Nanobody substitutions against a bacterial OmpA family protein

A phenylalanine in a surface loop marks the site on this target, a bacterial OmpA family protein. Nearby lie further loops and helices bearing a tyrosine and several charged side chains. The binder is a nanobody, and both chains are numbered sequentially, without an antibody numbering scheme.

Target sequence: MIEAPPPPPVAQAPPPPPPAPRKIETLTGPSFDFDKVHLRPEGVAKVEHAVRVMQENPSMHVVVDGYTDSIGSDAYNLKLSERRAEAVRDLMVQKGISASRITTHGYGKARPVASNNTAEGRAENRRVEIVAE

Starting nanobody: QVQLVESGGGLVQAGGSLRLSCTASGRIDDSYVMAWFRQAPGKERDRVSAIRLAGDETWYHDSVKGRFTISRDNAKNTVYLQMNSLKPEDTAVYYCAALDLDSASPGGDYDYWGQGTQVTVSS

This is the structural model for those sequences.
């Protein structure tokens, strides 16, 4: 009787790369009152959509990332973007999402998605993104 | 420091029009938000309209949408409020205000205020 040699230990494959972040919603200028952090009805509707997605996916964690265009000081824009991201998180919590499932960042002027040299590009940069991890 | 001077107020019959002007001392650049506020006797001061000079993004209080238009003339350092279809409830002192986004805190008061101009709308 010749016992086959034991198979070599299975080398553990590296863990799969994390899934790419999925953007659930983008809130632009019409989602907020002008120069304020308060959400307008359009913004509320977008947050409600994100809440429904999270309720359908109970293990989902989201990141709420605030951005501005390049106008104004770094400090002003960091605080504005932080406060807008927090307003979105607070509404999600009010609608039943655990705060532990939500991370907020204010990035101010960082990470433009369009040119800050045009009015149209600046409008695209003024946003809050809700991103699934 | 910026100084703001309003003009163009007056007495007008309901349904009429007025154009308010706000001229700033020195240059106002793209870091500014310019706004019109109004205060009727016994009421709090309310923001009526605003314009962010970078990109000319505008805002209107719901009570004036479709009737009032904010605009600017950069060469004259002036912001306008065209007020059409005026109603007696538009009667107020109108103030021009300015906020420099380079120095401001979000949610704070505007940095500079004019003296105000009276608008009276008779029935």
């Amino acid at each position: 009787m010749i016992e086959a040699p034991p198979p070599p230990p299975v080398a553990q494959a590296p863990p799969p790369p994390p899934p790419a972040p999925r953007k659930i919603e983008t809130l632009t200028g019409p989602s907020f009152d002008f120069d304020k952090v308060h959400l307008r009805p359009e913004g509320v509707a977008k947050v409600e959509h994100a809440v429904r997605v999270m309720q359908e996916n109970p293990s989902m964690h989201v990141v709420v990332d605030g951005y501005t265009d390049s106008i104004g000081s770094d400090a002003y824009n960091l605080k504005l973007s932080e406060r807008r991201a927090e307003a979105v998180r607070d509404l999600m919590v009010q609608k039943g999402i655990s705060a532990s499932r939500i991370t907020t960042h204010g990035y101010g002027k960082a990470r433009p998605v369009a040119s800050n040299n045009t009015a149209e590009g600046r409008a695209e940069n003024r946003r809050v993104e809700i991103v699934a991890e | 420091q910026v100084q703001l001077v309003e003009s163009g107020g007056g007495l007008v019959q309901a349904g009429g029009s007025l154009r308010l002007s706000c001229t700033a001392s020195g240059r106002i650049d793209d870091s500014y938000v310019m706004a019109w506020f109004r205060q009727a006797p016994g009421k709090e001061r309310d923001r009526v309209s605003a314009i962010r000079l970078a990109g000319d993004e505008t805002w209107y209080h719901d009570s004036v949408k479709g009737r009032f238009t904010i605009s600017r003339d950069n060469a004259k350092n002036t912001v306008y409020l065209q007020m059409n279809s005026l109603k007696p409830e538009d009667t107020a002192v109108y103030y021009c205000a300015a906020l420099d986004l380079d120095s401001a805190s979000p949610g704070g008061d505007y940095d500079y205020w004019g003296q105000g101009t009276q608008v009276t709308v008779s029935s």

All structures and changes in binding described here are computed, not measured.

At the start, the binder's Val33, Ala50, Arg52, Glu57 and Trp59 gather around the target's Phe34, while CDR3 lies against target Ser73 and the helix carrying Tyr76 and Arg83.

In the first trial, changing Glu57 to Thr in CDR2 and Ala104 to Tyr in CDR3 lowers predicted binding. Glu57 had formed a salt bridge with target Arg126 and touched Phe34, while Ala104 rested against target Tyr76. The variant cannot be placed reliably, so lost charge and added bulk are both possible causes. The starting design is kept.

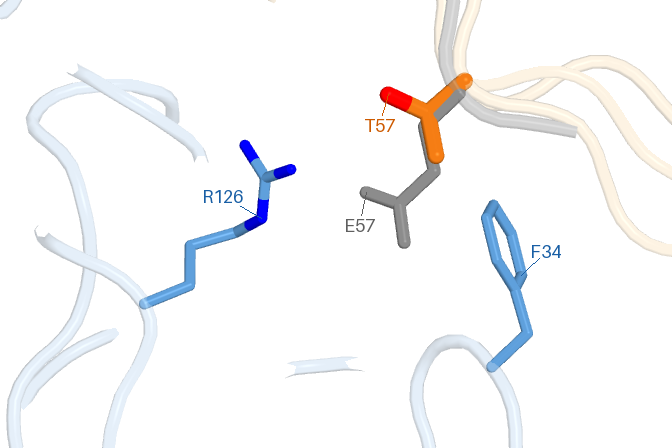
Glu57 to Thr near Phe34 and Arg126, with the variant laid onto the earlier pose and the old side chain gray, the new one orange and target residues blue. These views use one predicted model apiece and draw its polar contacts as dashes; the text goes by what most predictions agree on, which may be fewer bonds.

Trial 2 models Gly55 to Val in CDR2 with Leu99 to His in CDR3, and the pair appears to enhance binding. Gly55 only grazed target Arg122, whereas valine lies against both Ile71 and Arg122. Leu99 had no stable contact, but histidine meets target Tyr76. Binder Glu57 also gains a salt bridge to Arg122. Both substitutions plausibly fill unused space, though neither is tested alone, and both are carried forward.

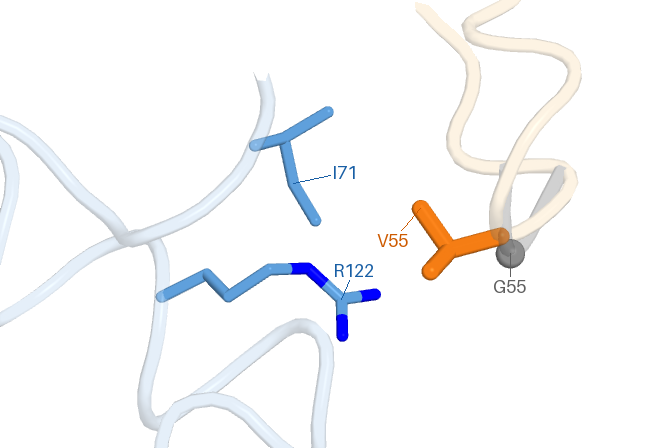
Gly55 to Val beside target Ile71 and Arg122, with the old binder laid onto the new pose.

The Asp102 to Ser variant of trial 3 has an estimated affinity close to that of the best design so far. This CDR3 aspartate brushes target Gly72 and Ser73, and serine brushes Ser73 and Tyr76. The charge seems to matter little here, and the substitution is not adopted.

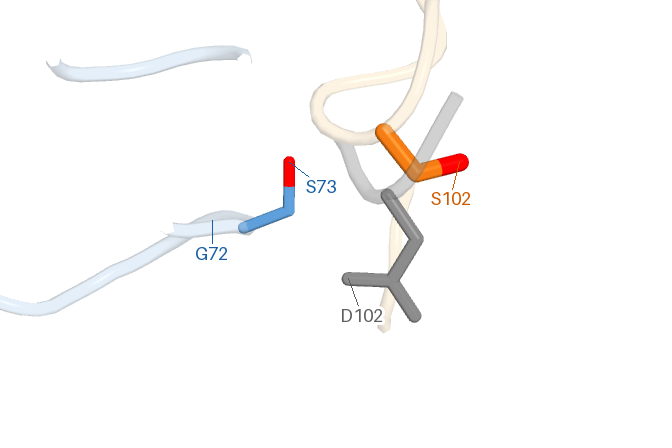
Asp102 to Ser near target Gly72 and Ser73.

With Thr58 to Asp in CDR2 and Pro106 to Asn in CDR3, predicted binding stays put in trial 4. Either residue at position 58 only skims target Phe34. Asparagine keeps proline's backbone hydrogen bond to target Arg83 but loses its packing against Tyr76, Lys79 and Leu80. New polar contacts from binder Gly107, Gly108 and Asp109 to that helix may compensate. Neither substitution is kept.

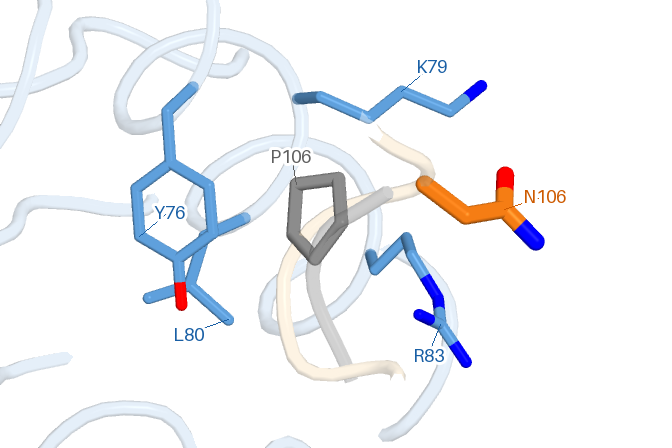
Pro106 to Asn with target Tyr76, Lys79, Leu80 and Arg83.

Trial 5 models Leu101 to Val in CDR3, which appears to impair binding. Leucine lies against target Tyr76 and makes a backbone-to-backbone hydrogen bond with Ser73. The shorter valine may not support that arrangement, but the variant's pose is too uncertain to tell. Leucine stays.

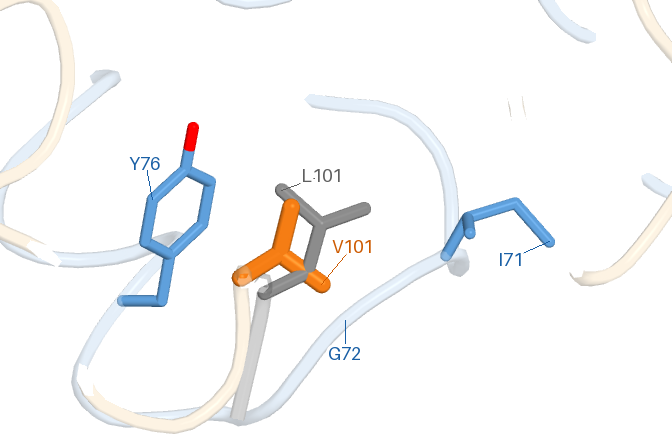
Leu101 to Val near target Ile71, Gly72 and Tyr76.

In trial 6, Glu57 to Ser with Ser105 to Arg gives an estimated affinity far below that of the best design so far. Glu57 had bridged target Arg122 and Arg126, and Ser105 in CDR3 lightly touched Tyr76. No dependable pose emerges. Removing an acid and adding a base plausibly suits this arginine-rich site poorly, but the effects cannot be separated, and both are dropped.

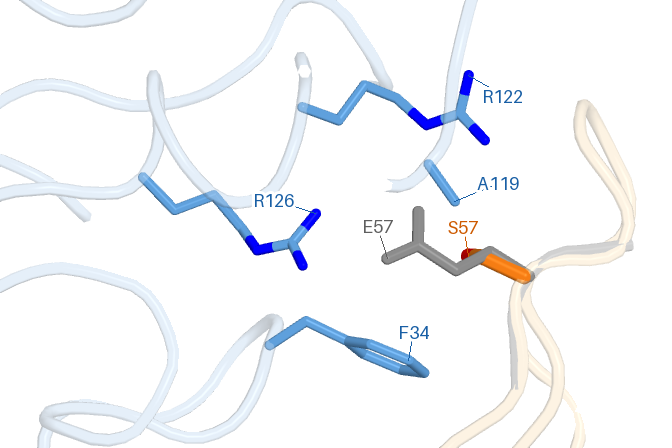
Glu57 to Ser near target Phe34, Ala119, Arg122 and Arg126, with the variant laid onto the earlier pose.

Changing Ala54 to Pro in CDR2 raises predicted binding in trial 7. Both residues make only glancing contact with target Ile71. Elsewhere, binder Ser31 gains a hydrogen bond to the backbone of target Gly72, and binder Val33 and Arg52 engage target Asp35, although a salt bridge from binder Asp62 to target Arg40 goes. Proline restricts the backbone and may hold the loop in a useful shape. It is carried forward.

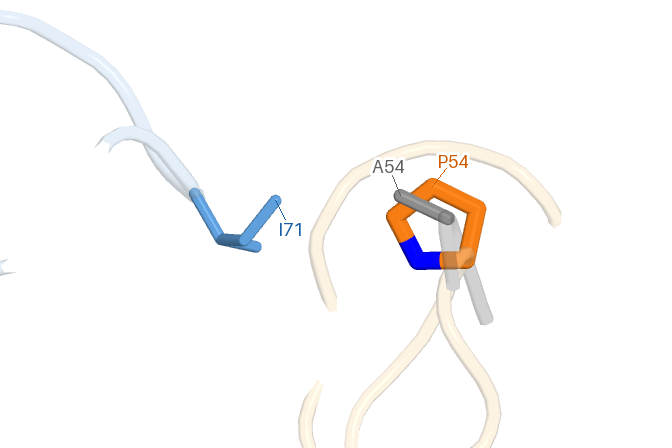
Ala54 to Pro beside target Ile71.

Trial 8 models Trp59 to Ile in CDR2, and binding appears greatly impaired. Isoleucine still meets target Phe34, but binder Val55 loses contact with Ile71. A small aliphatic group probably covers the phenylalanine less well than a broad indole ring. Tryptophan is retained.

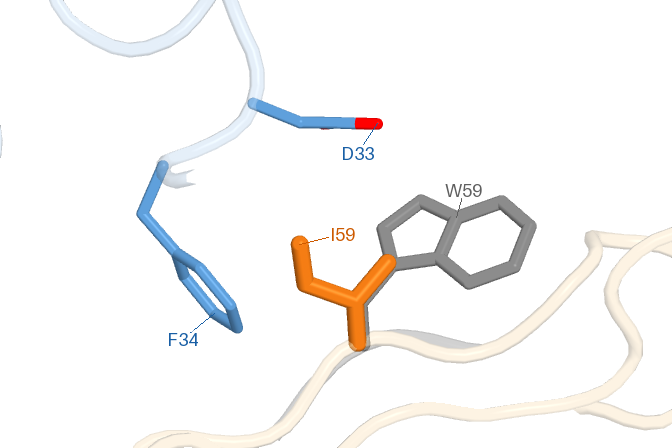
Trp59 to Ile near target Asp33 and Phe34.

The variant in trial 9 combines Val55 to Phe with His99 to Ile, and its estimated affinity is much lower than that of the best design so far. Val55 had fitted against target Ile71 and Arg122, while His99 both touched and hydrogen-bonded to Tyr76. Phenylalanine may be too large, and isoleucine's side chain cannot hydrogen-bond, but without a trustworthy pose the cause is unresolved. Both are discarded.

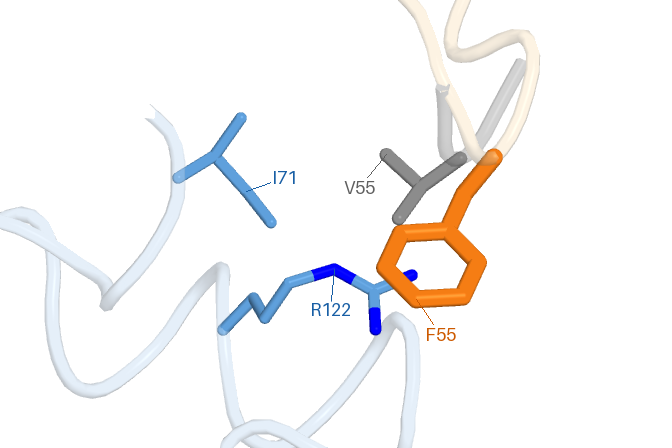
Val55 to Phe near target Ile71 and Arg122.

When Ser105 to Glu is made in trial 10, predicted binding goes up. Serine was at the fringe of target Tyr76 and Arg83, whereas the longer, negatively charged glutamate forms a salt bridge with Arg83. That pairing likely outweighs the loss of binder Ser31's hydrogen bond, and Glu105 is carried forward.

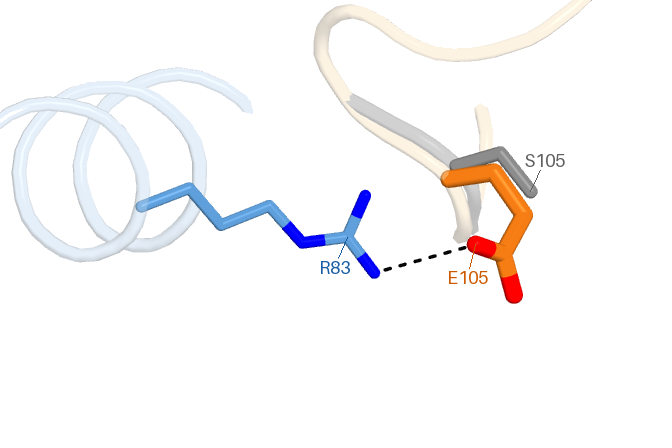
Ser105 to Glu beside target Arg83.

Trial 11 models Leu101 to Ile, which appears to weaken binding severely. Isoleucine contacts target Gly72 and Tyr76 but lacks the backbone hydrogen bond to Ser73. Binder His99 also loses its packing with Tyr76, and Val33 and Arg52 lose target Asp35. Because the side chains are isomers, shape is the likely issue. Leucine is kept.

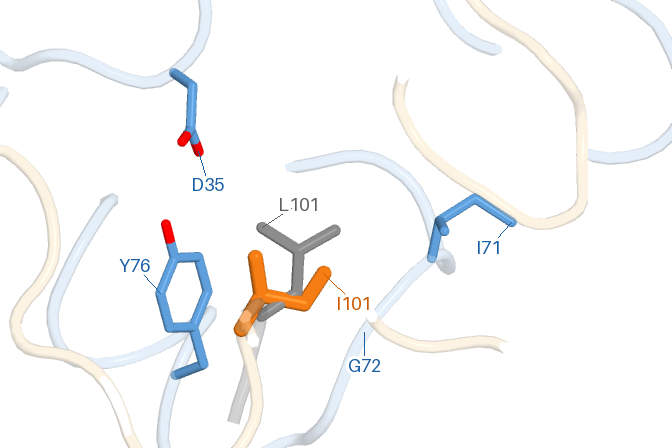
Leu101 to Ile with target Asp35, Ile71, Gly72 and Tyr76.

Trial 12 returns to Trp59 to Ile, now with Glu105 present, and estimated affinity is far below that of the best design so far. Isoleucine reaches target Asp33 and Phe34, but the binder's framework Arg47 loses its packing and hydrogen bond with Phe34. Tryptophan may therefore help organize neighboring contacts, and it stays.

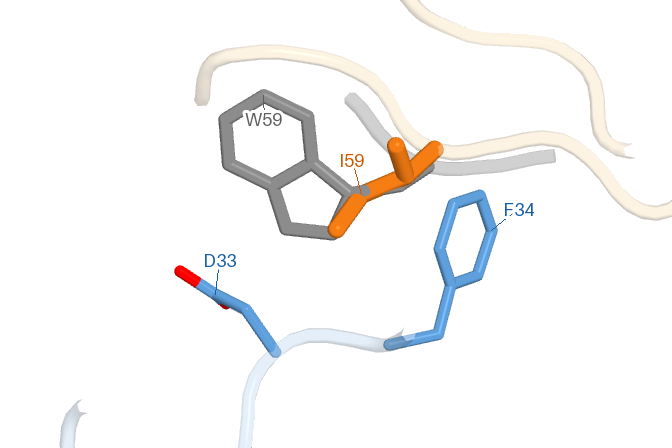
Trp59 to Ile beside target Asp33 and Phe34.

Changing Pro106 to Val sharply reduces predicted binding in trial 13. Valine preserves contact with target Tyr76, Lys79 and Leu80, yet the backbone hydrogen bond to Arg83 disappears, as do the salt bridges of binder Glu105 and Arg52 with Arg83 and Asp35, respectively. The earlier asparagine variant kept that hydrogen bond, suggesting that backbone placement matters more than hydrophobic contact here. Proline remains.

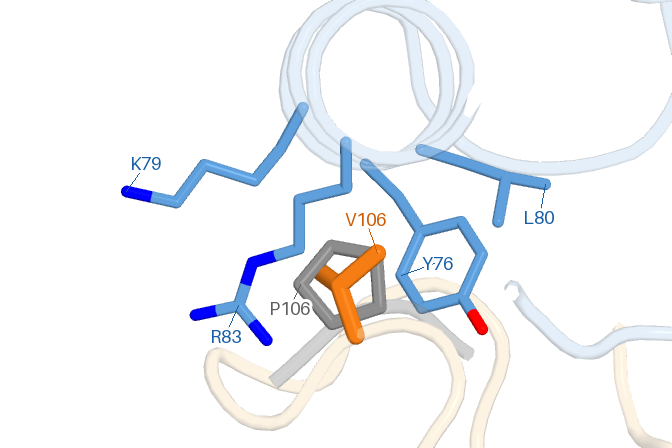
Pro106 to Val with target Tyr76, Lys79, Leu80 and Arg83.

Trial 14 models Leu101 to Trp, and binding appears to suffer. The large ring lies against target Gly72 and Tyr76, but the backbone hydrogen bond to Ser73 is absent, and binder Asp102 no longer sits snugly against that serine. Extra surface does not seem to make up for these losses, so the substitution is dropped.

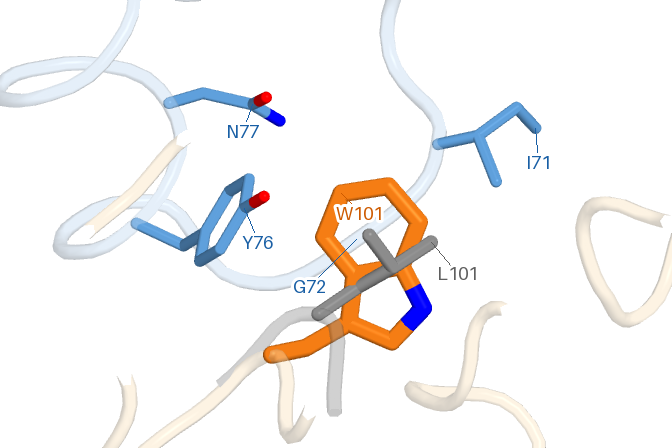
Leu101 to Trp with target Ile71, Gly72, Tyr76 and Asn77.

The Asp102 to Thr variant of trial 15 has a lower estimated affinity than the best design so far. Aspartate now contacts and hydrogen-bonds to target Ser73. Threonine keeps the contact but bonds through its backbone instead. Since serine was tolerated in an earlier design, threonine's branching may matter more than the lost charge. Aspartate is kept.

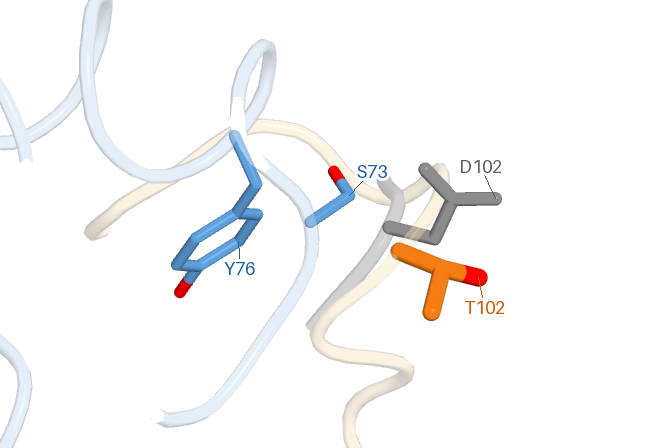
Asp102 to Thr near target Ser73 and Tyr76.

With Leu101 to Glu in trial 16, predicted binding falls steeply. Glutamate only grazes target Ser73 and Tyr76, losing leucine's packing and backbone hydrogen bond, and binder Asp102 also disengages from Ser73. A carboxylate is probably a poor substitute for a nonpolar group against the tyrosine ring. Leucine stays.

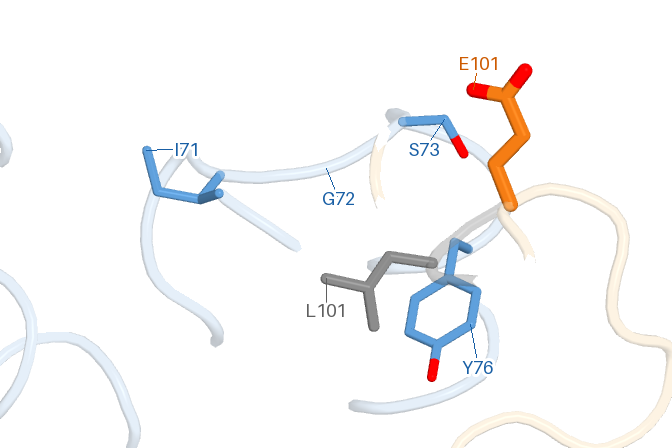
Leu101 to Glu with target Ile71, Gly72, Ser73 and Tyr76.

Trial 17 models Ala104 to Gly, which appears to enhance binding. Alanine was marginally in contact with target Arg83, as glycine is with Tyr76, and binder Ser31 regains its hydrogen bond to target Gly72. The local contacts do not explain the gain, although glycine's flexibility may let CDR3 settle better. It is carried forward.

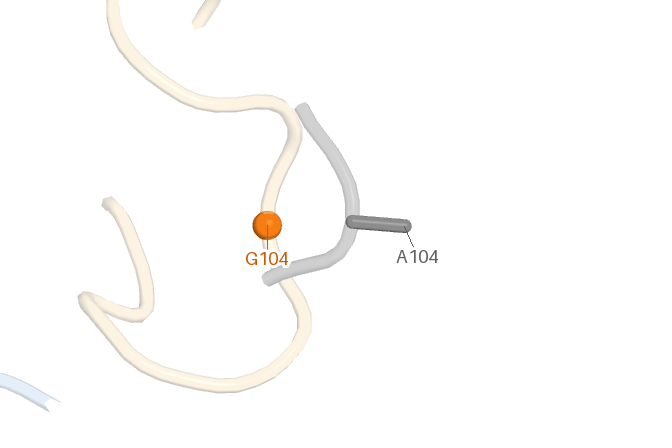
Ala104 to Gly, with the old binder laid onto the new pose and no target residue close enough to draw.

In trial 18, the estimated affinity of the Asp100 to Glu variant is below that of the best design so far. Either acid at this CDR3 position only brushes target Tyr76, but binder Arg52 loses its salt bridge to Asp35, and Asp102 its hydrogen bond to Ser73. The longer side chain may disturb the loops indirectly, and it is not adopted.

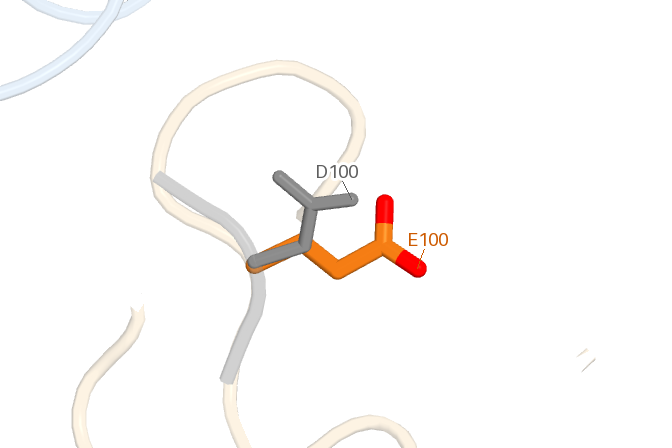
Asp100 to Glu, with no target residue close enough to draw.

The best design overall carries Ala54 to Pro, Gly55 to Val, Leu99 to His, Ala104 to Gly and Ser105 to Glu. It is predicted to bind far better than the starting nanobody, with a confidently modeled interface.

Final nanobody: QVQLVESGGGLVQAGGSLRLSCTASGRIDDSYVMAWFRQAPGKERDRVSAIRLPVDETWYHDSVKGRFTISRDNAKNTVYLQMNSLKPEDTAVYYCAAHDLDSGEPGGDYDYWGQGTQVTVSS

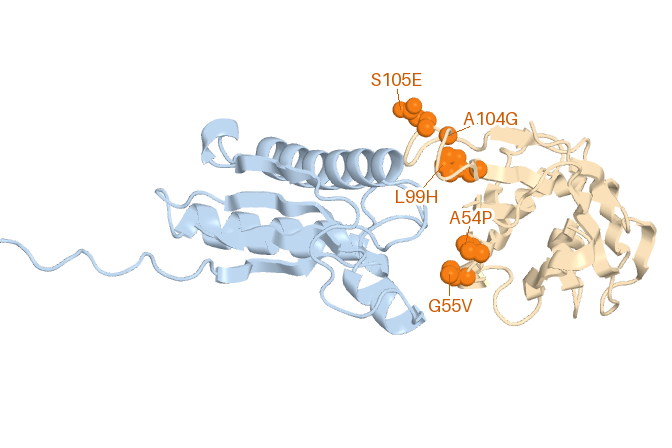
The final complex, with the target pale blue, the binder pale orange and side chains that differ from the start shown as orange spheres.

The predictions favor a binder that encloses target Phe34 with a broad aromatic at position 59, supported by Arg47, Ala50 and Arg52, the last also pairing with target Asp35 and Asp69. At target Tyr76 and Ser73, they favor leucine at 101 over every replacement tried, with aspartate at 102. The target's arginines are met by acids, Glu105 for Arg83 and Glu57 for Arg122 and Arg126. The evidence for Glu57 comes only from paired substitutions, as does that for compact Val55 against target Ile71 and hydrogen-bonding His99 against Tyr76. Proline at 54 and 106 and glycine at 104 appear to give suitable loop shapes. The predictions argue against shrinking Trp59, lengthening Asp100, placing beta-branched residues at 101, 102 or 106, and disturbing the backbone hydrogen bonds to target Ser73 and Arg83.